# Reading an Antibody Interface with Elongation Factor Tu

The starting design is an antibody Fv that sits across an acidic loop and neighboring strands of its target, a sequence from Pseudomonadota elongation factor Tu, possibly a single domain.

Target: MHHIIATIHIADDVDEPKEKGVRSGYSPHHKFASVDFLVSGVHTYENDHLHYPGETLETRISFPSWEYFKDAVKPGDSFEVLELDRLVGYGKVERVL

Starting design: VH: QVQLQESGPGLVKPSQTLSLTCSFSGFSPGKTTPSAGWIRQPSGKGLEWLAHITWSGKTYYNPSLKSRLTISKDTSKNQVSLKITSVTAADTAVYFCARGRRRSGRPASWGQGTLVTVSS VL: DIQMTQSTSSLSASVGDRVTITCRASQSTILGDNWYQQKPGKAVKLLIYTFSLQGSGVPSRFSGSGSGTDYTLTISSLQQEDFATYFCQQSYSKRLTFGQGTKLEIK

In silico complex, binder last:
Amino acid sequence: MHHIIATIHIADDVDEPKEKGVRSGYSPHHKFASVDFLVSGVHTYENDHLHYPGETLETRISFPSWEYFKDAVKPGDSFEVLELDRLVGYGKVERVL
Amino acid sequence: QVQLQESGPGLVKPSQTLSLTCSFSGFSPGKTTPSAGWIRQPSGKGLEWLAHITWSGKTYYNPSLKSRLTISKDTSKNQVSLKITSVTAADTAVYFCARGRRRSGRPASWGQGTLVTVSS
Amino acid sequence: DIQMTQSTSSLSASVGDRVTITCRASQSTILGDNWYQQKPGKAVKLLIYTFSLQGSGVPSRFSGSGSGTDYTLTISSLQQEDFATYFCQQSYSKRLTFGQGTKLEIK
């Protein structure tokens, strides 16, 4: 079950771009301004291809811990996509499902 | 909280090499390899990006200045340095070092700046 | 490169005013813009990053937004300490570009 639809940009302006690419099933952390902790979520993209830095993707995201923070997430909210302290992408919530 | 401090010569004569150093403090013990960039601002003018060096040592330069710029780092001293060769009066500016969030090249923490004047 | 244009170089306002500063990018980008505050003799301060995320320790009266190529910084109730120059910023292929700046002055 997906919890949001977001626009994700795979960062190309960072020290360590995700150069090997990402595909559906990618499960990074997300930092929302309105949520005090990082949350893991599973990305589903429009296709099953690899996607690389510089690409912008419509992304459906499923969060295992959604019930703990769902009320804090609104359409238009921005967030970071992270692997530990590594920035790998930028996101904007388009719709909460 | 990470602090950045620029140091430089204050005054440099035309045709000489300008050397700047950015020192970092407030890091966790023994762990952080700095990545940082340099931005300058001539008096009364806008901000001009000069260079960035990543934590792994990869370098990026403003193309219009690239032939005169060298950025480097010394991880043992937590310092990043910039050299600008063959300076002219057009290089008179306040020079800032800055680092991004989460190993990003987009500035988040800036030093207070150091004025460099190029004059005979 | 993405050019960033701040069409207003100077803006006069009074304490308590709602102020909006605009920036236009030469092309649309999902990266969003950053906004910086500069005061003479002080370190430049990050206010807003990635569209609308606030920098560390930034007062809630500062907010950012963007649509297409147009980006705004809003100060909801201007304080005396907010008189400064404001810059927008964008990156492309690791290269950084800044708007020309908007100086916010006491009316």

All structures and binding effects here come from computation rather than measurement. HC and LC mark the antibody's heavy and light chain residues, numbered sequentially along each chain; unmarked residues belong to the target.

HC Ser35, HC His52 and the backbone of HC Arg103 hydrogen-bond to Asp15 in the acidic loop. Arginines in CDR-H3 form salt bridges with Asp13, Glu16, Glu80 and Asp85. The light chain touches the same loop and covers strand residues including His9, Ser78 and Tyr90. This is our first working design, the reference for each trial until a variant outscores it.

## Trial 1: HC Arg102→Trp

Q: What happens when a CDR-H3 arginine becomes a large aromatic?

A: Predicted binding is weaker. The arginine forms a salt bridge with Glu80 and rests against Leu82. The variant cannot be placed reliably on the target, so the cause remains uncertain.

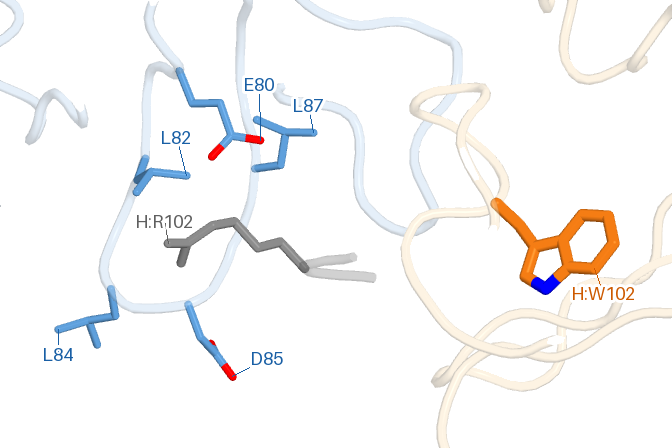
HC Arg102→Trp is overlaid on the earlier pose, with the old side chain gray, the new one orange, and target residues including Glu80 and Leu82 blue. In every panel, a dashed line is a polar contact in that particular model; the discussion ignores those that don't recur across predictions.

## Trial 2: HC Gly105→Trp

Q: How does tryptophan fare in place of a CDR-H3 glycine?

A: It is expected to enhance affinity greatly. Glycine offers only a backbone hydrogen bond to Asp13. Tryptophan keeps that bond, lies against Asp13 and Val14, and hydrogen-bonds to Asp15 and the Val14 backbone. Its broad ring and NH donor plausibly suit this acidic loop. The variant becomes the working design.

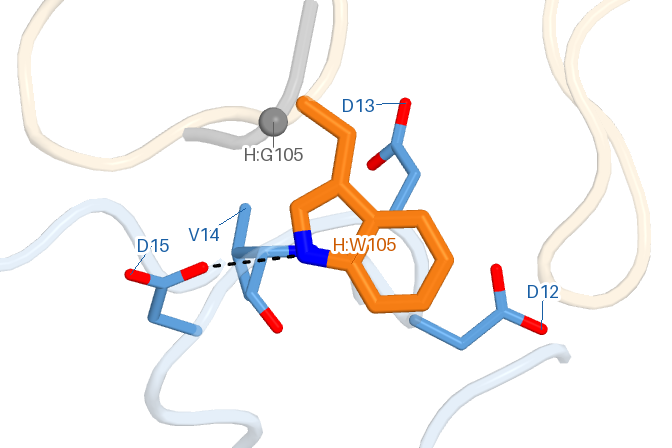
HC Gly105→Trp is shown beside target Asp13, Val14 and Asp15.

## Trial 3: HC Arg103→Thr

Q: What if another CDR-H3 arginine becomes short, neutral threonine?

A: The variant scores below the working design. Backbone bonding and packing with Asp15 persist, but the salt bridges to Glu16 and Asp85 disappear. A new contact between LC Tyr49 and Glu80 apparently cannot repay the lost charge pairing.

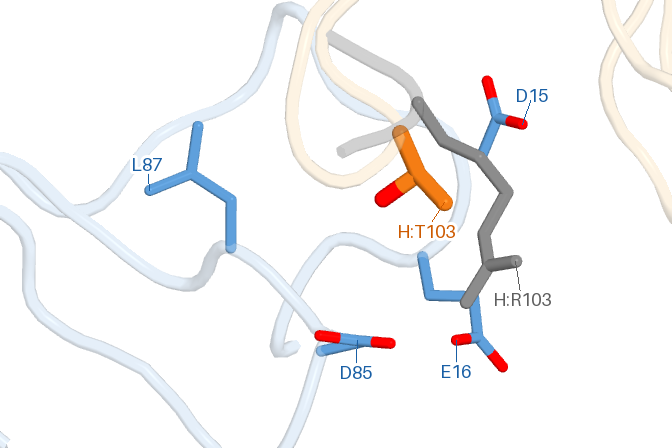
HC Arg103→Thr appears with target Asp15, Glu16 and Asp85.

## Trial 4: HC Thr54→Glu

Q: What does glutamate do at this CDR-H2 position?

A: It is computed to be unfavorable. Both residues touch Asp15, but glutamate brings its own negative charge close, suggesting repulsion. The Asp85 salt bridge also shifts from HC Arg103 to HC Arg102.

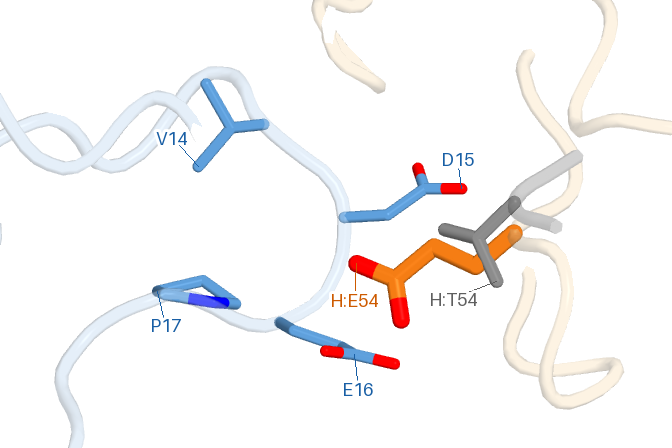
HC Thr54→Glu is drawn near target Asp15 and Glu16.

## Trial 5: HC Trp105→Asn

Q: How does asparagine compare with the tryptophan now in CDR-H3?

A: The mutation is predicted to weaken binding. Asparagine retains the Asp13 contacts but loses those with Val14 and Asp15, and HC Arg103 loses its bridge to Asp85. A small amide seems unable to span the loop as the ring does.

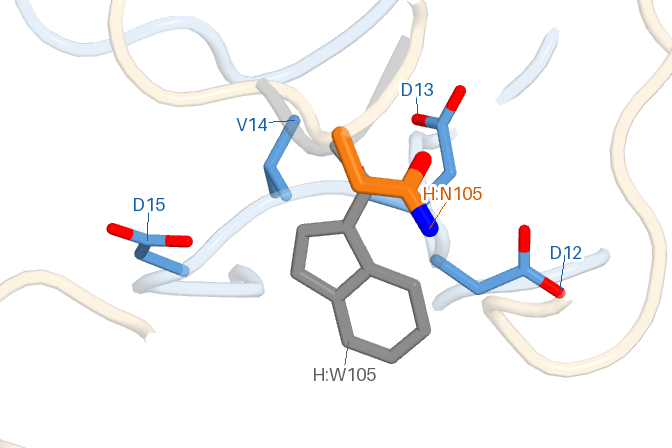
HC Trp105→Asn is shown with target Asp13, Val14 and Asp15.

## Trial 6: HC Ser35→Thr

Q: What follows from adding a methyl group to this CDR-H1 serine?

A: Predicted binding is much weaker. The hydrogen bond to Asp15 survives, yet CDR-H3 arginines lose packing against Leu87 and Asp13, along with the Asp85 salt bridge. The branched side chain may disturb how the heavy chain sits.

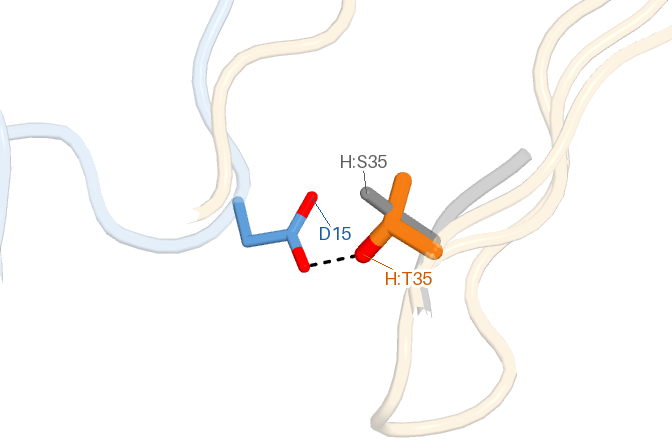
HC Ser35→Thr appears beside target Asp15.

## Trial 7: HC Ser35→Val

Q: And valine at the same position?

A: It is expected to reduce affinity sharply. Lacking a hydroxyl, valine only grazes Asp15, and HC Trp105 also loses its hydrogen bond to that residue. Threonine and valine both branch near the backbone, which suggests that serine's small size matters here.

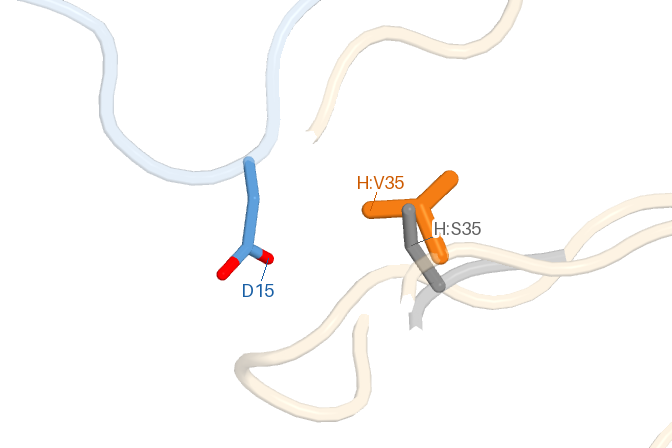
HC Ser35→Val is drawn with target Asp15.

## Trial 8: LC Ser52→Met

Q: What does a longer, nonpolar side chain do in CDR-L2?

A: Predicted binding is essentially unchanged, so the working design stands. Serine has no consistent target contact at this stage, and methionine merely brushes Ser78, probably burying too little surface to matter.

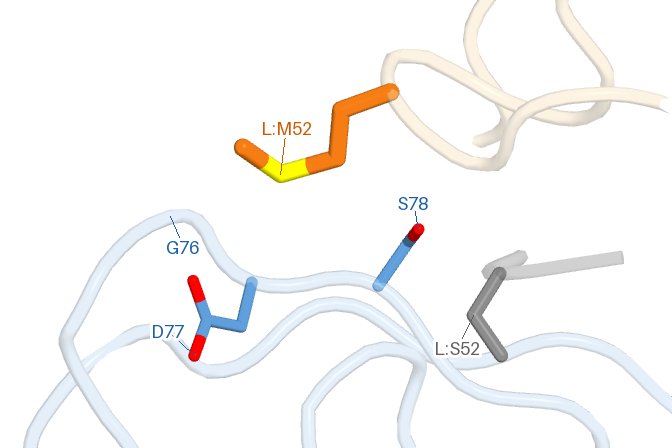
LC Ser52→Met is shown near target Ser78, with the earlier binder overlaid on the new pose.

## Trial 9: HC Ser104→Asn

Q: What happens when the CDR-H3 serine gives way to an amide?

A: The variant scores far below the working design. Serine lightly touches Asp13, Val14, Leu87 and Tyr90, whereas asparagine presses against Leu87 and hydrogen-bonds to Tyr90. However, the surrounding arginines lose the Asp85 bridge and packing against Leu87 and Asp13. The larger residue may make its contacts at its neighbors' expense.

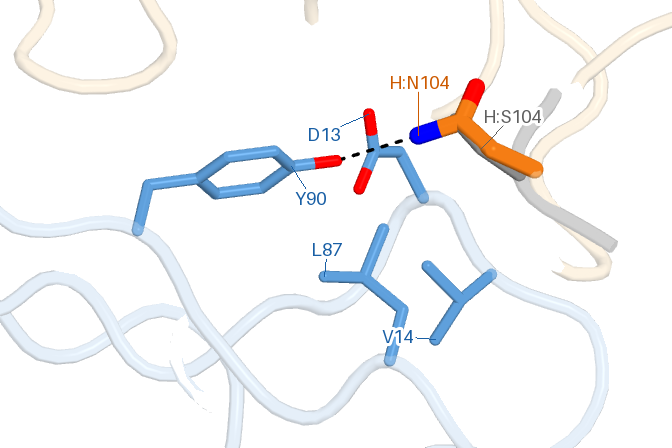
HC Ser104→Asn appears among target Asp13, Val14, Leu87 and Tyr90.

## Trial 10: LC Gly32→Ala

Q: How does an added methyl group fare in CDR-L1?

A: It is predicted to strengthen binding. Glycine has no stable contact, while alanine rests against Tyr90, plausibly a good nonpolar match for that ring. LC Leu31 also gains contacts with Thr7 and Lys92, and LC Ser52 hydrogen-bonds to Ser78. The mutation joins the working design.

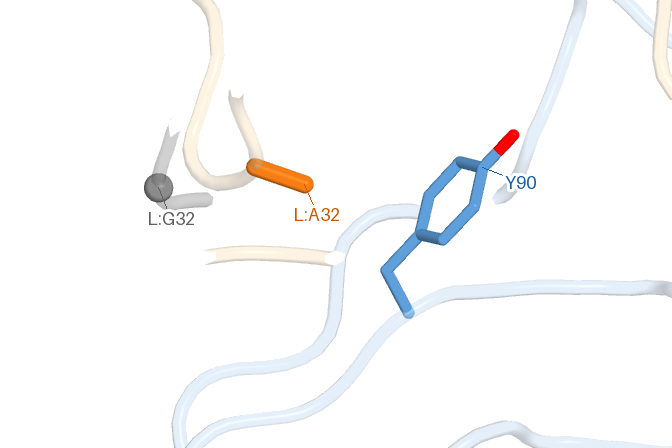
LC Gly32→Ala is shown beside target Tyr90, with the earlier binder overlaid on the new pose.

## Trial 11: LC Phe51→Leu

Q: What if leucine replaces an aromatic ring in CDR-L2?

A: The change is computed to be favorable and is carried forward. Phenylalanine contacts Lys92; leucine reaches both Lys92 and Ser78, perhaps fitting the strand surface better. Some packing is lost elsewhere, including LC Leu31 against Lys92, so the contacts explain the gain only partly.

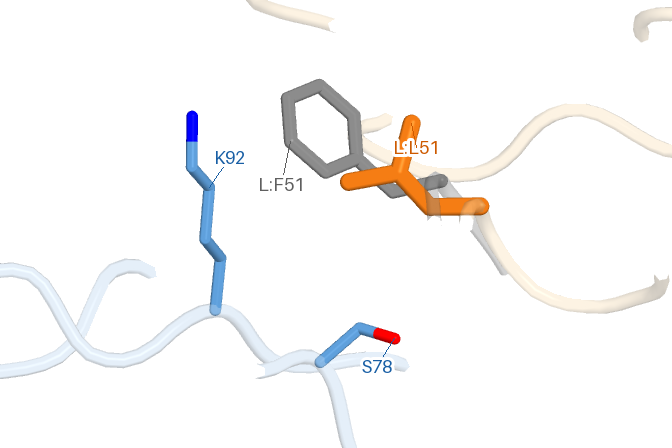
LC Phe51→Leu is drawn with target Ser78 and Lys92.

## Trial 12: HC Trp55→Thr

Q: How does threonine compare with the CDR-H2 tryptophan?

A: The two score about equally, and tryptophan stays. The backbone hydrogen bond to Asp15 persists, while packing against that residue gives way to a side-chain hydrogen bond, apparently an even trade.

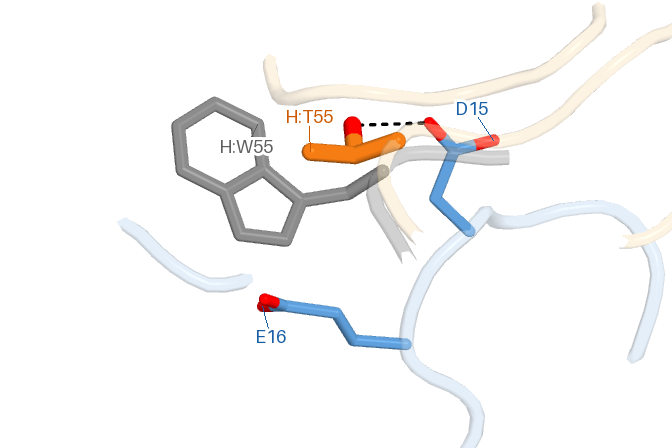
HC Trp55→Thr appears near target Asp15 and Glu16.

## Trial 13: LC Lys94→Leu

Q: What follows when a CDR-L3 lysine becomes hydrophobic?

A: A large drop in affinity is expected. In the working design, lysine lies against Asp12 and hydrogen-bonds to its backbone; leucine scarcely reaches it. Although LC Leu31 gains packing on the strands, losing a long, positive donor beside the acidic loop probably costs more.

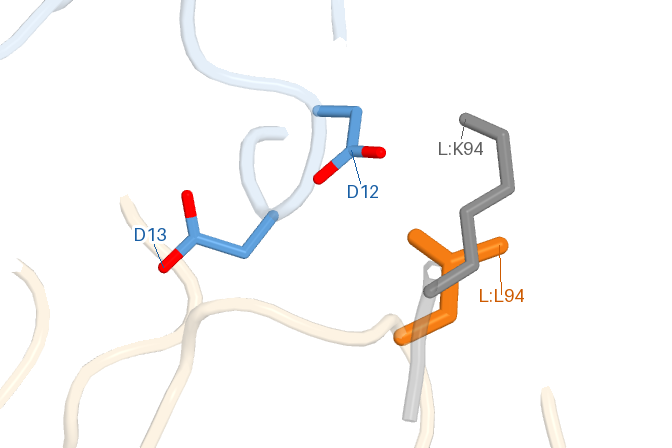
LC Lys94→Leu is shown with target Asp12 and Asp13.

## Trial 14: LC Thr50→Arg

Q: What does arginine do in place of this CDR-L2 threonine?

A: It is computed to be strongly unfavorable. Arginine preserves the Ser78 and Tyr90 contacts and reaches Glu80, but forms no salt bridge. LC Ala32 loses Tyr90, and hydrogen bonds from LC Ser52 to Ser78 and framework LC Gly66 to Lys92 vanish. The extra bulk may unseat the light chain.

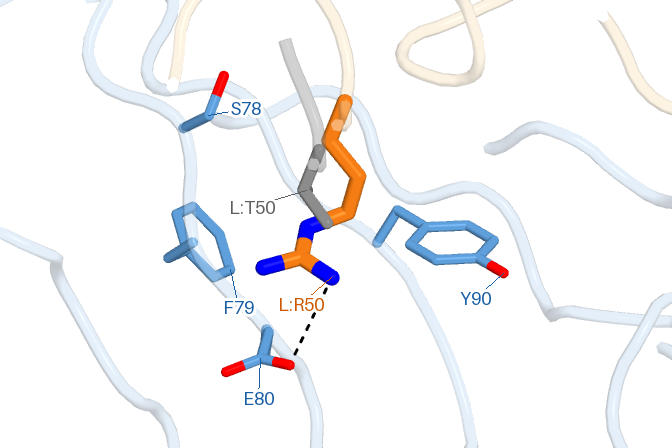
LC Thr50→Arg is drawn among target Ser78, Glu80 and Tyr90.

## Trial 15: HC Arg102→Leu

Q: How does leucine fare at the CDR-H3 position from the first trial?

A: Predicted binding holds about level, and arginine stays. Leucine touches Asp85 but gives up the Glu80 salt bridge, the Asp85 backbone hydrogen bond, and packing with Leu82 and Leu87. New LC Leu31 contacts may compensate. Lost charge alone therefore seems unlikely to explain the tryptophan result.

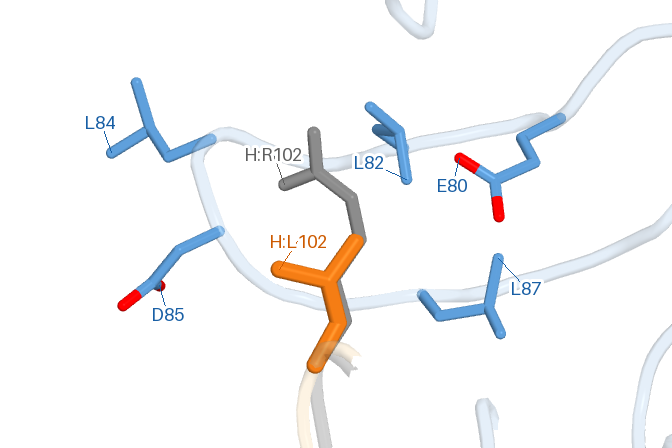
HC Arg102→Leu appears with target Glu80, Leu82, Asp85 and Leu87.

## HC Gly105→Trp + LC Gly32→Ala + LC Phe51→Leu

The highest-ranked design in the series carries these three mutations, and its predicted binding is far stronger than that of the start.

Final design: VH: QVQLQESGPGLVKPSQTLSLTCSFSGFSPGKTTPSAGWIRQPSGKGLEWLAHITWSGKTYYNPSLKSRLTISKDTSKNQVSLKITSVTAADTAVYFCARGRRRSWRPASWGQGTLVTVSS VL: DIQMTQSTSSLSASVGDRVTITCRASQSTILADNWYQQKPGKAVKLLIYTLSLQGSGVPSRFSGSGSGTDYTLTISSLQQEDFATYFCQQSYSKRLTFGQGTKLEIK

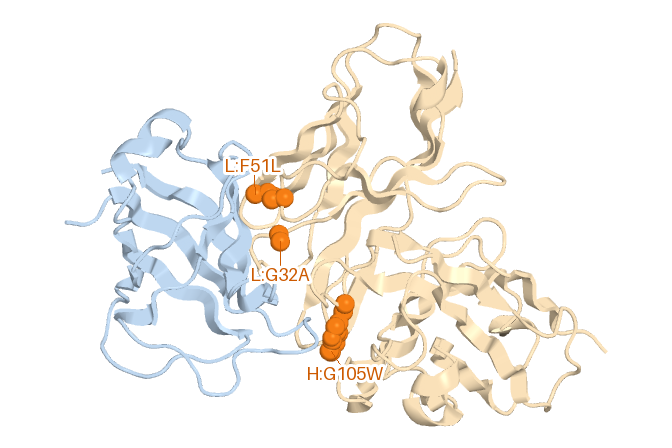
The final complex shows the target in pale blue, the binder in pale orange, and the side chains that differ from the start as orange spheres.

## What this target wants

Along the acidic loop from Asp12 to Glu16, the predictions favor hydrogen-bond donors and positive charge: a broad tryptophan at HC 105, arginine at HC 103 and lysine at LC 94. They also prefer small serines at HC 35 and HC 104.

Against the strands around Ser78, Tyr90 and Lys92, they favor modest, uncharged side chains: alanine at LC 32, threonine at LC 50 and leucine at LC 51. There is some latitude elsewhere, with threonine tolerated at HC 55, leucine at HC 102 and, in the design where it is tested, methionine at LC 52.

The predictions argue against negative charge beside Asp15, branching at HC 35, tryptophan at HC 102, and added bulk at HC 104 or LC 50, where new local contacts come with losses across the surrounding interface.